Reading a nanobody interface with ribosomal protein uL29

The starting design is a nanobody modelled against the largely helical bacterial large ribosomal subunit protein uL29. All structures and outcomes here are computed, and no experiment backs them.

Target: MAELKLKEIRRQLREMSDEDLRKEIAANRAALYDMRRQNALHQLKDTAAIRKARRQIARALTILRERELAREREGKK

Starting nanobody: QVQLQESGGGLVQAGGSLRLSCTTSGLTDILNSMSWFRQAPGEEREFVGAINLLSDSTDYADSVKGRFTISRDNAKNTFYLQMNSLKTEDTAVYYCAASLFLPSRSAKSYKYWGQGTQVTVSS

Predicted starting complex, target first:
């Protein structure tokens, strides 16, 4: 089911450090730019490829945001 | 939850060809990239090539470009590394690796790893 897949993705992302998440987000944004170009040239066969890539970036950003909010609740930084 | 296993290594003469396989199992739908790395004795693990699992775009290290090709068979959950025009410098343990994220040349970006398969190229 899609719910089990998403649960496993989130579990794996939560095992990553903030530094590693930020590195992956940056690299994936660059790769997504290339995929958008390929899509405009009708070179992507999977019509959901851009959405899938964007969703993974968003999931990683959500983990980072959750950690930022938790740190703000615990004190000043 | 994702398992990778390499096969197809062995001894081959310089100038020859060899095809490695990487069979994936488990929750493989979560993966966005697969990559091949290699490590020679006394050396650091070296990027060989990668495939973007969403776009099928490939990227190769300069040292293997034009000689090595990554392909996939989705029905068998298997990735291949076709190695042509092999050189003694290609002797190494070859690893397949996979990630939730799109391709990277850095081994640190990959969470899932096989155990490796030895490739030996004799002169």
């Amino acid at each position: 089911m899609a719910e089990l897949k998403l649960k496993e993705i989130r579990r794996q992302l939560r095992e990553m450090s903030d530094e590693d998440l930020r590195k992956e987000i940056a690299a994936n944004r660059a790769a997504l730019y290339d995929m958008r170009r390929q899509n405009a040239l009708h070179q992507l066969k999977d019509t959901a490829a851009i959405r899938k890539a964007r969703r993974q970036i968003a999931r990683a950003l959500t983990i980072l945001r959750e950690r930022e909010l938790a740190r703000e609740r615990e004190g000043k930084k | 939850q994702v398992q990778l296993q390499e096969s197809g290594g062995g001894l081959v003469q310089a100038g020859g060809s060899l095809r490695l396989s990487c069979t994936t199992s488990g929750l493989t739908d979560i993966l966005n990239s697969m990559s091949w790395f290699r490590q020679a004795p006394g050396e650091e693990r070296e990027f060989v090539g990668a495939i973007n699992l969403l776009s099928d775009s490939t990227d190769y290290a300069d040292s293997v470009k034009g000689r090595f090709t990554i392909s996939r068979d989705n029905a068998k959950n298997t990735f291949y590394l076709q190695m042509n025009s092999l050189k003694t410098e290609d002797t190494a343990v070859y690893y397949c690796a996979a990630s939730l994220f799109l391709p990277s040349r850095s081994a640190k970006s990959y969470k899932y790893w096989g155990q490796g398969t030895q490739v030996t190229v004799s002169s």

Numbering runs sequentially along each chain, without an antibody scheme. CDR1 rests against target K5, E8 and I9, and CDR2 against target M35, Q38, K52 and A53. CDR3 lies between them, meeting target L13, M16, E24, N28 and Q56, among others.

Each variant is made from the reference, the best design so far. Edited residues are always the binder's, and the partners they touch are the target's.

1. D29 in CDR1 grazes K5, while L102 in CDR3 packs against N28, A31 and M35 and hydrogen-bonds through its backbone to N28. Would D29E with L102F make a weaker binder? Result: Yes, much weaker in prediction. E29 forms a salt bridge with K5, but the pose shifts and F102 lies against A27 and A31, its backbone bonding to E24. The ring may fit the leucine's site poorly.

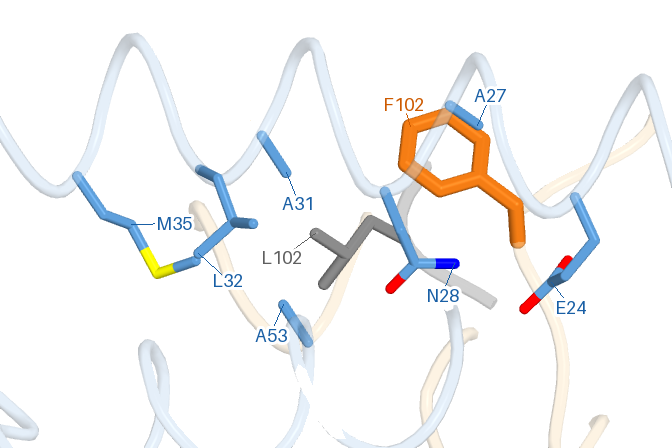
L102F near target E24, A27, N28, A31 and M35, with the old side chain gray, the new one orange and target residues blue. Only one of the repeated predictions is pictured each time, with dashes for its possible hydrogen bonds; some don't hold up in repeat predictions, and the text doesn't count them.

2. In CDR3, L100 packs against L13 and makes a backbone hydrogen bond to Q56, while S109 hydrogen-bonds to E24. Do L100Y and S109G strengthen, weaken or preserve binding? Result: They weaken it greatly, by this estimate. No reliable pose emerges. Glycine lacks the hydroxyl that meets E24, a possible cause.

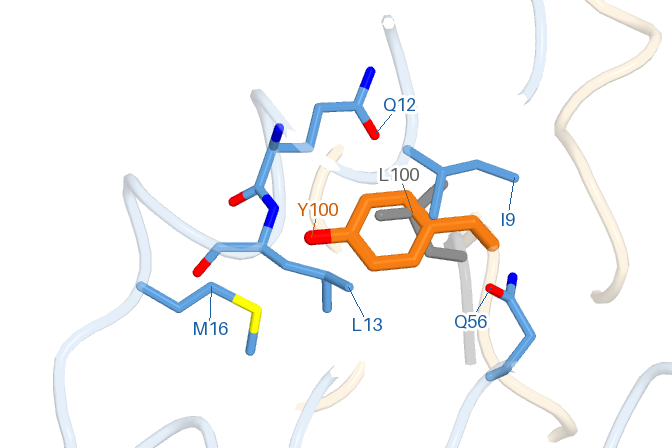
L100Y near target I9, Q12, L13, M16 and Q56.

3. L27 in CDR1 touches E8, and F101 in CDR3 nestles among L13, M16, E24, N28 and A60. Do L27V and F101Y strengthen binding? Result: No, predicted binding gets far weaker, and the binder cannot be placed with confidence. Tyrosine's hydroxyl may be costly in this partly nonpolar site, though the valine could also matter.

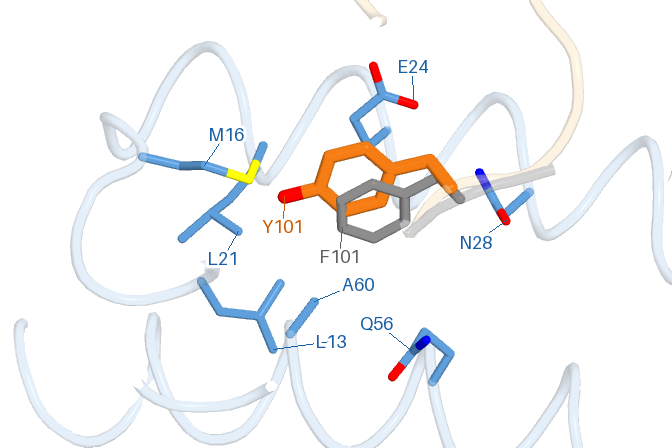
F101Y, laid onto the earlier design's pose, near target L13, M16, E24, N28 and A60.

4. N32 in CDR1 brushes Q56, and S57 in CDR2 hydrogen-bonds to Q38. Imagine a version differing only by N32H and S57R. How would its affinity compare? Result: Higher predicted affinity than the reference. H32 packs against K52 and Q56. R57 rests on Q38 and forms a salt bridge with D34, which plausibly outweighs the like charge of nearby R37. Both edits carry forward into the new reference.

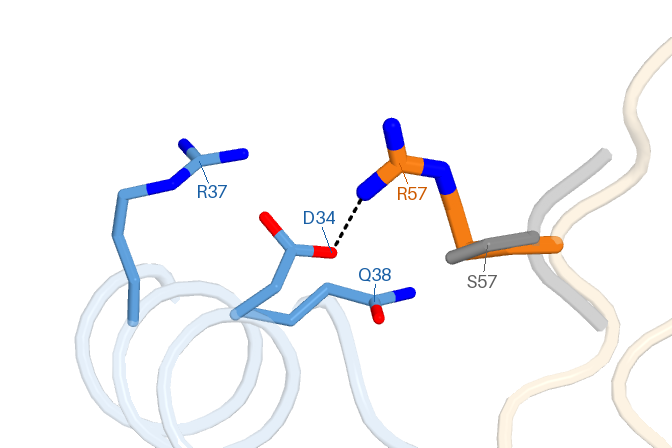
S57R near target D34, R37 and Q38.

5. L100 now packs against I9, Q12 and L13, keeping its backbone bond to Q56, and S109 still bonds to E24. Say whether L100Y with S109D raises binding. Result: It doesn't; it lowers predicted binding sharply, leaving no dependable pose. An aspartate beside acidic E24 could be repelled, although the tyrosine's share is unknown.

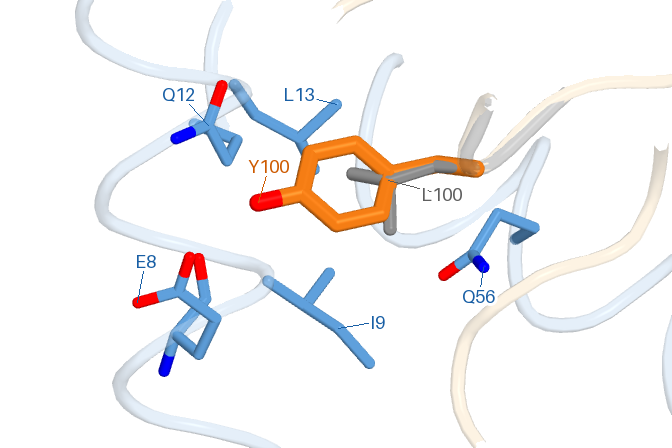
L100Y, laid onto the earlier design's pose, near target E8, I9, Q12, L13 and Q56.

6. I30 in CDR1 lies against K5, E8 and I9, and F101 against L13, M16, E24, N28 and A60. Do I30Y and F101V reduce affinity? Result: Yes, they reduce it in the model. The pose moves, Y30 misses E8, and V101 touches Q12, L13 and E24 but no longer M16, N28 or A60. Valine is probably too small to replace the ring.

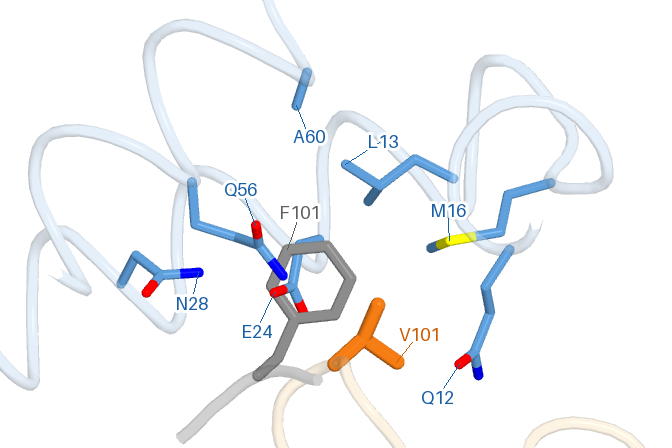
F101V near target Q12, L13, M16, E24, N28 and A60.

7. L27 touches L4 and E8, while F101 occupies its site by L13 and M16. Would L27P with F101L make a weaker binder? Result: Yes, a far weaker one is predicted, with no trustworthy pose. Proline may distort CDR1, or leucine may fail to match the ring's broad, flat surface.

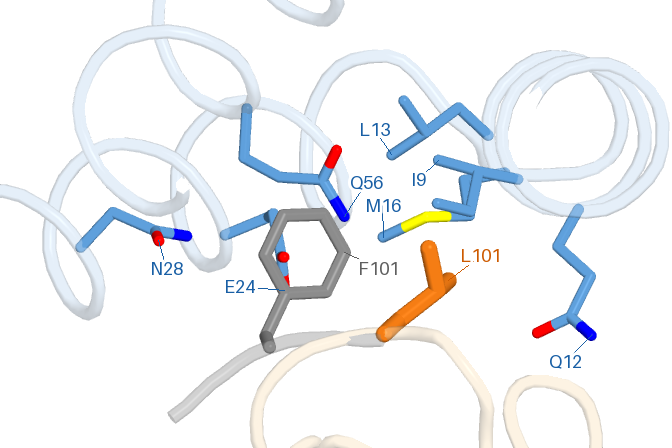
F101L near target I9, Q12, L13, M16, E24 and N28.

8. S55 in CDR2 only skims M35, Q38 and L44. L102 packs against N28, A31 and M35, with a backbone bond to N28. Do S55N and L102Q strengthen, weaken or preserve binding? Result: They strengthen it, by this estimate. N55 hydrogen-bonds to D34, touches M35 and bonds through its backbone to Q38. Q102 lies along E24, A27 and N28, bonding to N28 and, through its backbone, to E24. Amides seem to suit these polar partners, and both join the reference.

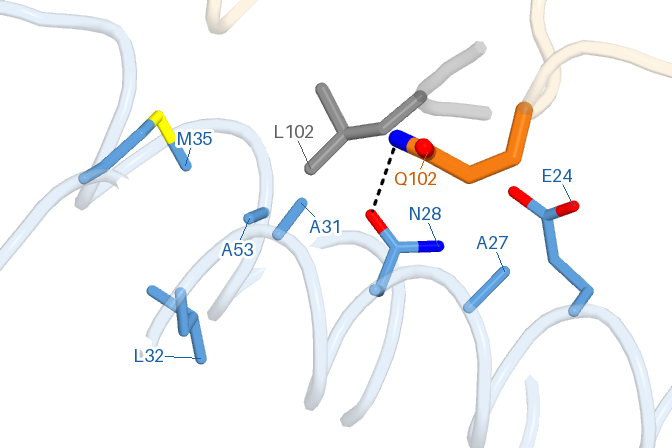
L102Q near target E24, A27, N28, A31 and M35.

9. L27 now rests on K5, and F101 on Q12, L13, M16, E24 and Q56. Do L27F and F101Y strengthen binding? Result: No, modelled binding gets much weaker, and no convincing pose is found. Tyrosine at 101 is again suspect, but again it comes with an edit at 27.

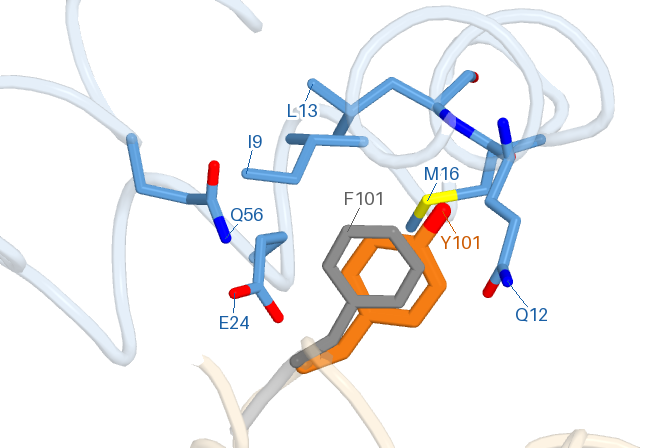
F101Y, laid onto the earlier design's pose, near target I9, Q12, L13, M16, E24 and Q56.

10. In CDR2, L54 packs against M35, A49, K52 and A53, while N55 touches M35 and bonds to D34 and Q38. How would a version with L54F and N55L compare? Result: Much lower predicted affinity than the reference. F54 loses A53, and L55 touches A31 and M35 but makes neither hydrogen bond. Added nonpolar surface appears to be a poor trade for those bonds.

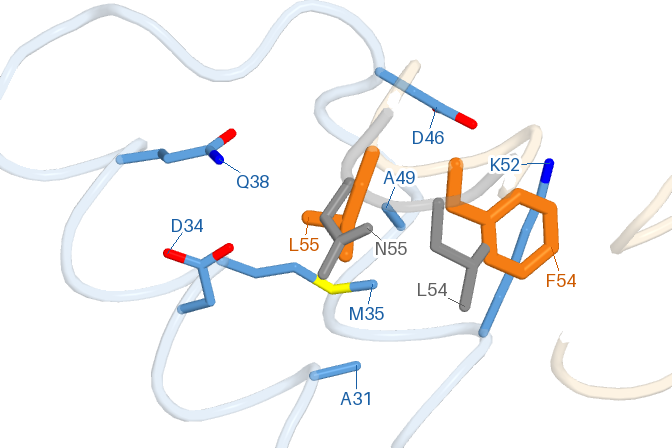
L54F and N55L near target A31, D34, M35, Q38, A49 and K52.

11. H32 packs against K52 and Q56, while binder M34 in CDR1 has no lasting target contact. Say whether H32Q with M34V raises binding. Result: It does, in prediction, and both edits enter the reference. Q32 only grazes E24, N28, K52 and Q56, and V34 makes no steady contact. N55 also leaves M35, and Q102 drops its side-chain bond to N28. The contacts do not explain the gain.

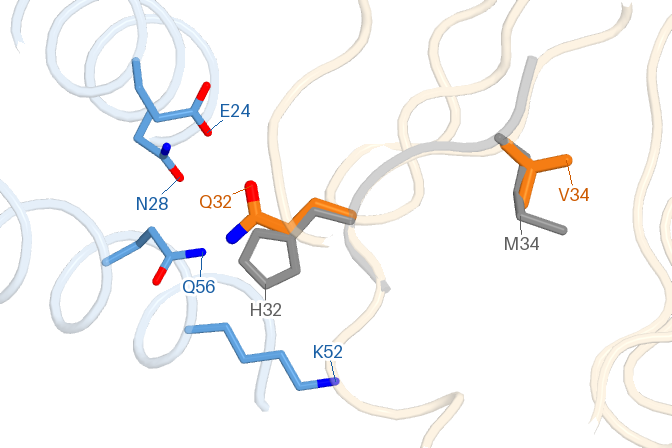
H32Q and M34V near target E24, N28, K52 and Q56.

12. D29 now packs against K5, forms a salt bridge with it and bonds through its backbone to K52. L100 covers E8, I9 and Q12, with a backbone bond to Q56. Do D29E and L100S reduce affinity? Result: Yes, they reduce computed affinity. E29 keeps K5 but loses the K52 bond, and S100 keeps only the Q56 bond. Serine likely leaves too little side chain for packing.

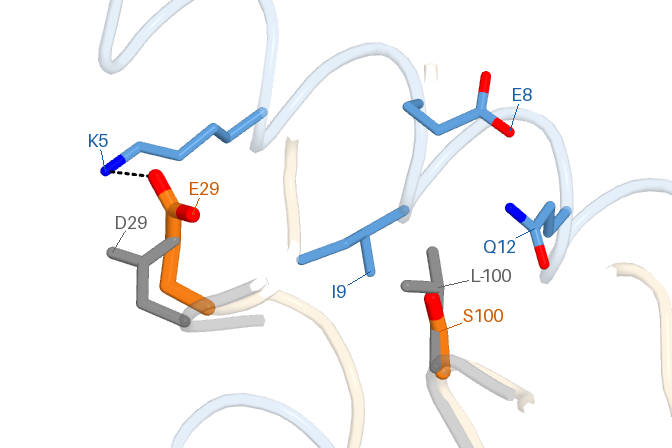
L100S and D29E near target K5, E8, I9 and Q12.

13. Q32 lightly touches E24, N28, K52 and Q56, while N55 bonds to D34 and Q38. Would Q32M with N55S make a weaker binder? Result: Yes, a weaker binder is predicted. M32 packs against K52 and Q56. S55 touches M35 and keeps the backbone bond to Q38, but the bond to D34 is gone, a plausible cost of the shorter side chain.

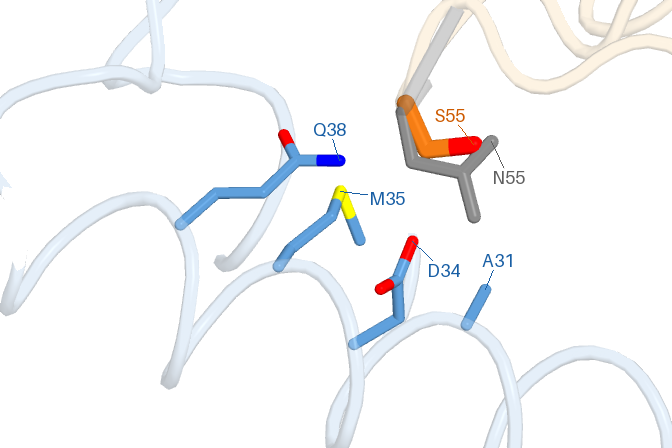
N55S near target A31, D34, M35 and Q38.

14. D29 engages K5 and K52, and L54 sits among M35, A49, K52 and A53. Do D29S and L54Y strengthen, weaken or preserve binding? Result: They weaken it greatly, by this estimate. S29 keeps the K52 bond and Y54 keeps all the leucine's partners, but the K5 salt bridge becomes a hydrogen bond. The lost charge may matter, as may the ring's bulk.

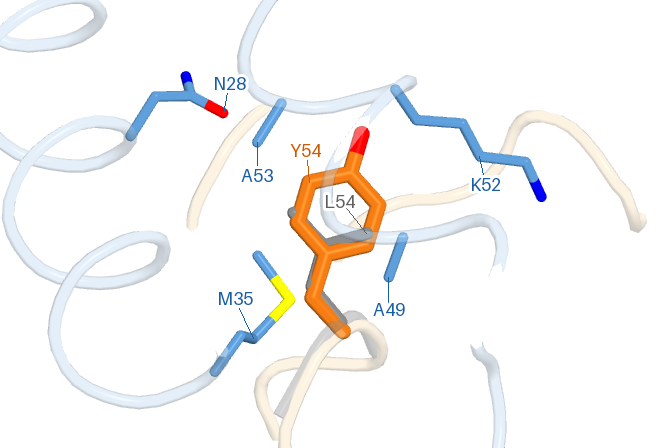
L54Y near target N28, M35, A49, K52 and A53.

15. In CDR2, binder N52 just reaches A31, and binder D56 just reaches K45. Do N52M and D56W strengthen binding? Result: No, predicted binding gets far weaker. M52 skims A27 and A31, and W56 skims K45. Meanwhile N55 loses its Q38 bond and Q102 its packing on N28, so the original residues may help shape the loop.

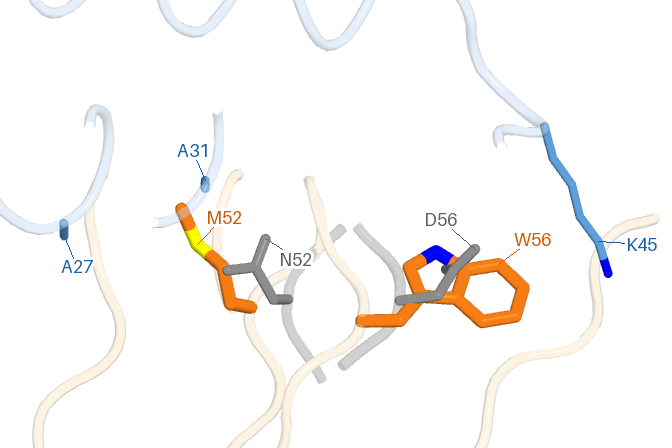
N52M and D56W near target A27, A31 and K45.

16. L54 packs against M35, A49, K52 and A53, while R57 forms a salt bridge with D34 near R37. How would a version with L54Y and R57H compare? Result: Lower predicted affinity than the reference. Y54 keeps the same partners, but H57 makes no stable contact. Shorter and mostly uncharged, histidine seems unable to replace the bridge.

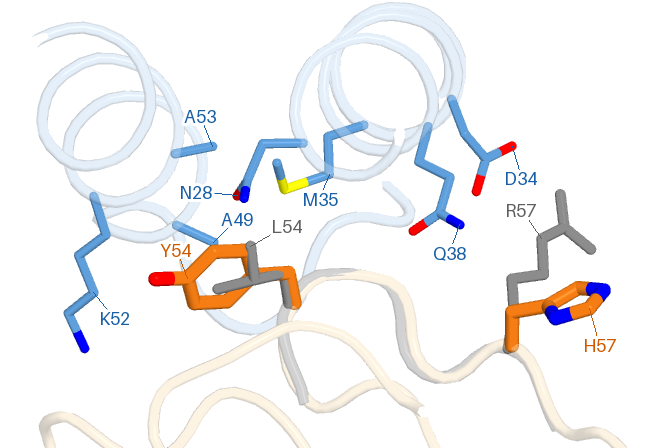
L54Y and R57H near target D34, M35, Q38, A49, K52 and A53.

17. I30 touches K5 and I9, while L100 covers E8, I9 and Q12 and bonds to Q56. Say whether I30V with L100Y raises binding. Result: It doesn't; predicted binding is about flat, and the reference stays. V30 retains I9, and Y100 retains I9, Q12 and the Q56 bond. Tyrosine can fit here, which casts suspicion on the S109 edits in variants 2 and 5, though the reference has since changed.

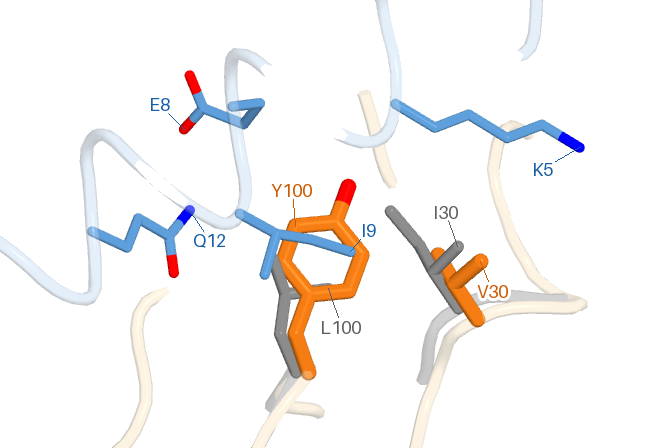
L100Y and I30V near target K5, E8, I9 and Q12.

18. L54 lies against M35, A49, K52 and A53, and N55 bonds to D34 and Q38. Do L54Y and N55S reduce affinity? Result: Yes, they reduce modelled affinity. Y54 keeps only A49 and K52, S55 keeps only Q38, and D29 loses its K52 bond. Poorer packing and the missing bond to D34 may both contribute.

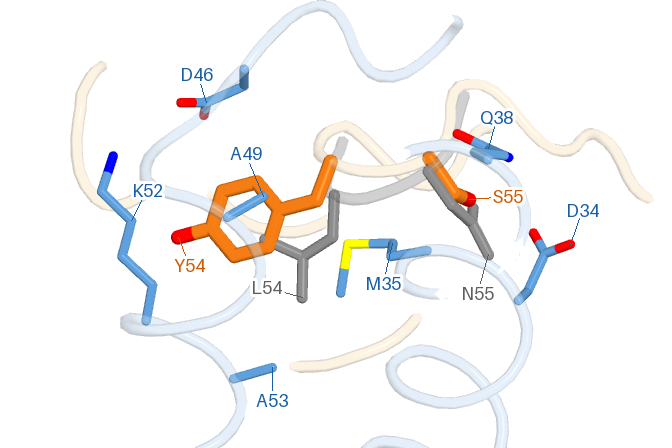
L54Y and N55S near target D34, M35, Q38, A49, K52 and A53.

The best design overall is variant 11, which differs from the start by N32Q, M34V, S55N, S57R and L102Q. Its interface is modelled with confidence, and it is predicted to bind far better than the start.

Final nanobody: QVQLQESGGGLVQAGGSLRLSCTTSGLTDILQSVSWFRQAPGEEREFVGAINLLNDRTDYADSVKGRFTISRDNAKNTFYLQMNSLKTEDTAVYYCAASLFQPSRSAKSYKYWGQGTQVTVSS

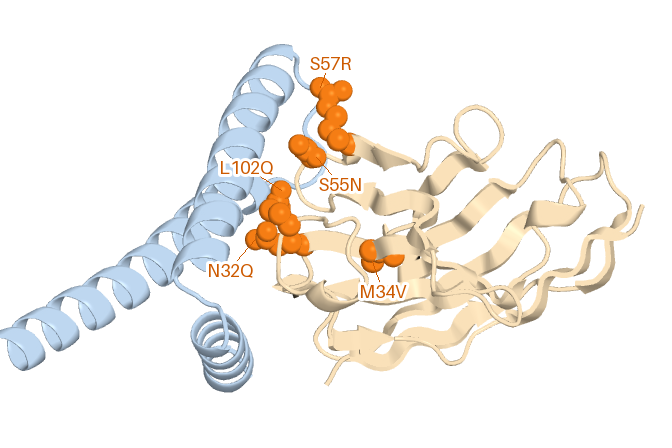
The whole final complex, with the target pale blue, the binder pale orange and side chains that differ from the start as orange spheres.

What does this target want from a binder? Because edits come in pairs, the preferences at single positions are inferences. In CDR3, the predictions favor phenylalanine at 101 against target L13 and M16, a sizeable side chain at 100 over target I9 and Q12, and glutamine at 102 along target E24 and N28. Binder K111 and Y112 add polar links to target E15, E8 and Q12.

In CDR1, they favor leucine at 27 and aspartate at 29 beside target K5, a branched nonpolar residue at 30 against target I9, and the pairing of Q32 with V34. In CDR2, they favor leucine at 54 against target M35, A49, K52 and A53, with asparagine at 55 and arginine at 57 both engaging target D34.

The predictions argue against replacing binder F101 or S109, putting rings at 54 or 102, shrinking 100 to serine, and giving up the bonds to target K5 and D34. They also discourage bulky nonpolar residues at binder 52 and 56, even though those positions hardly meet the target.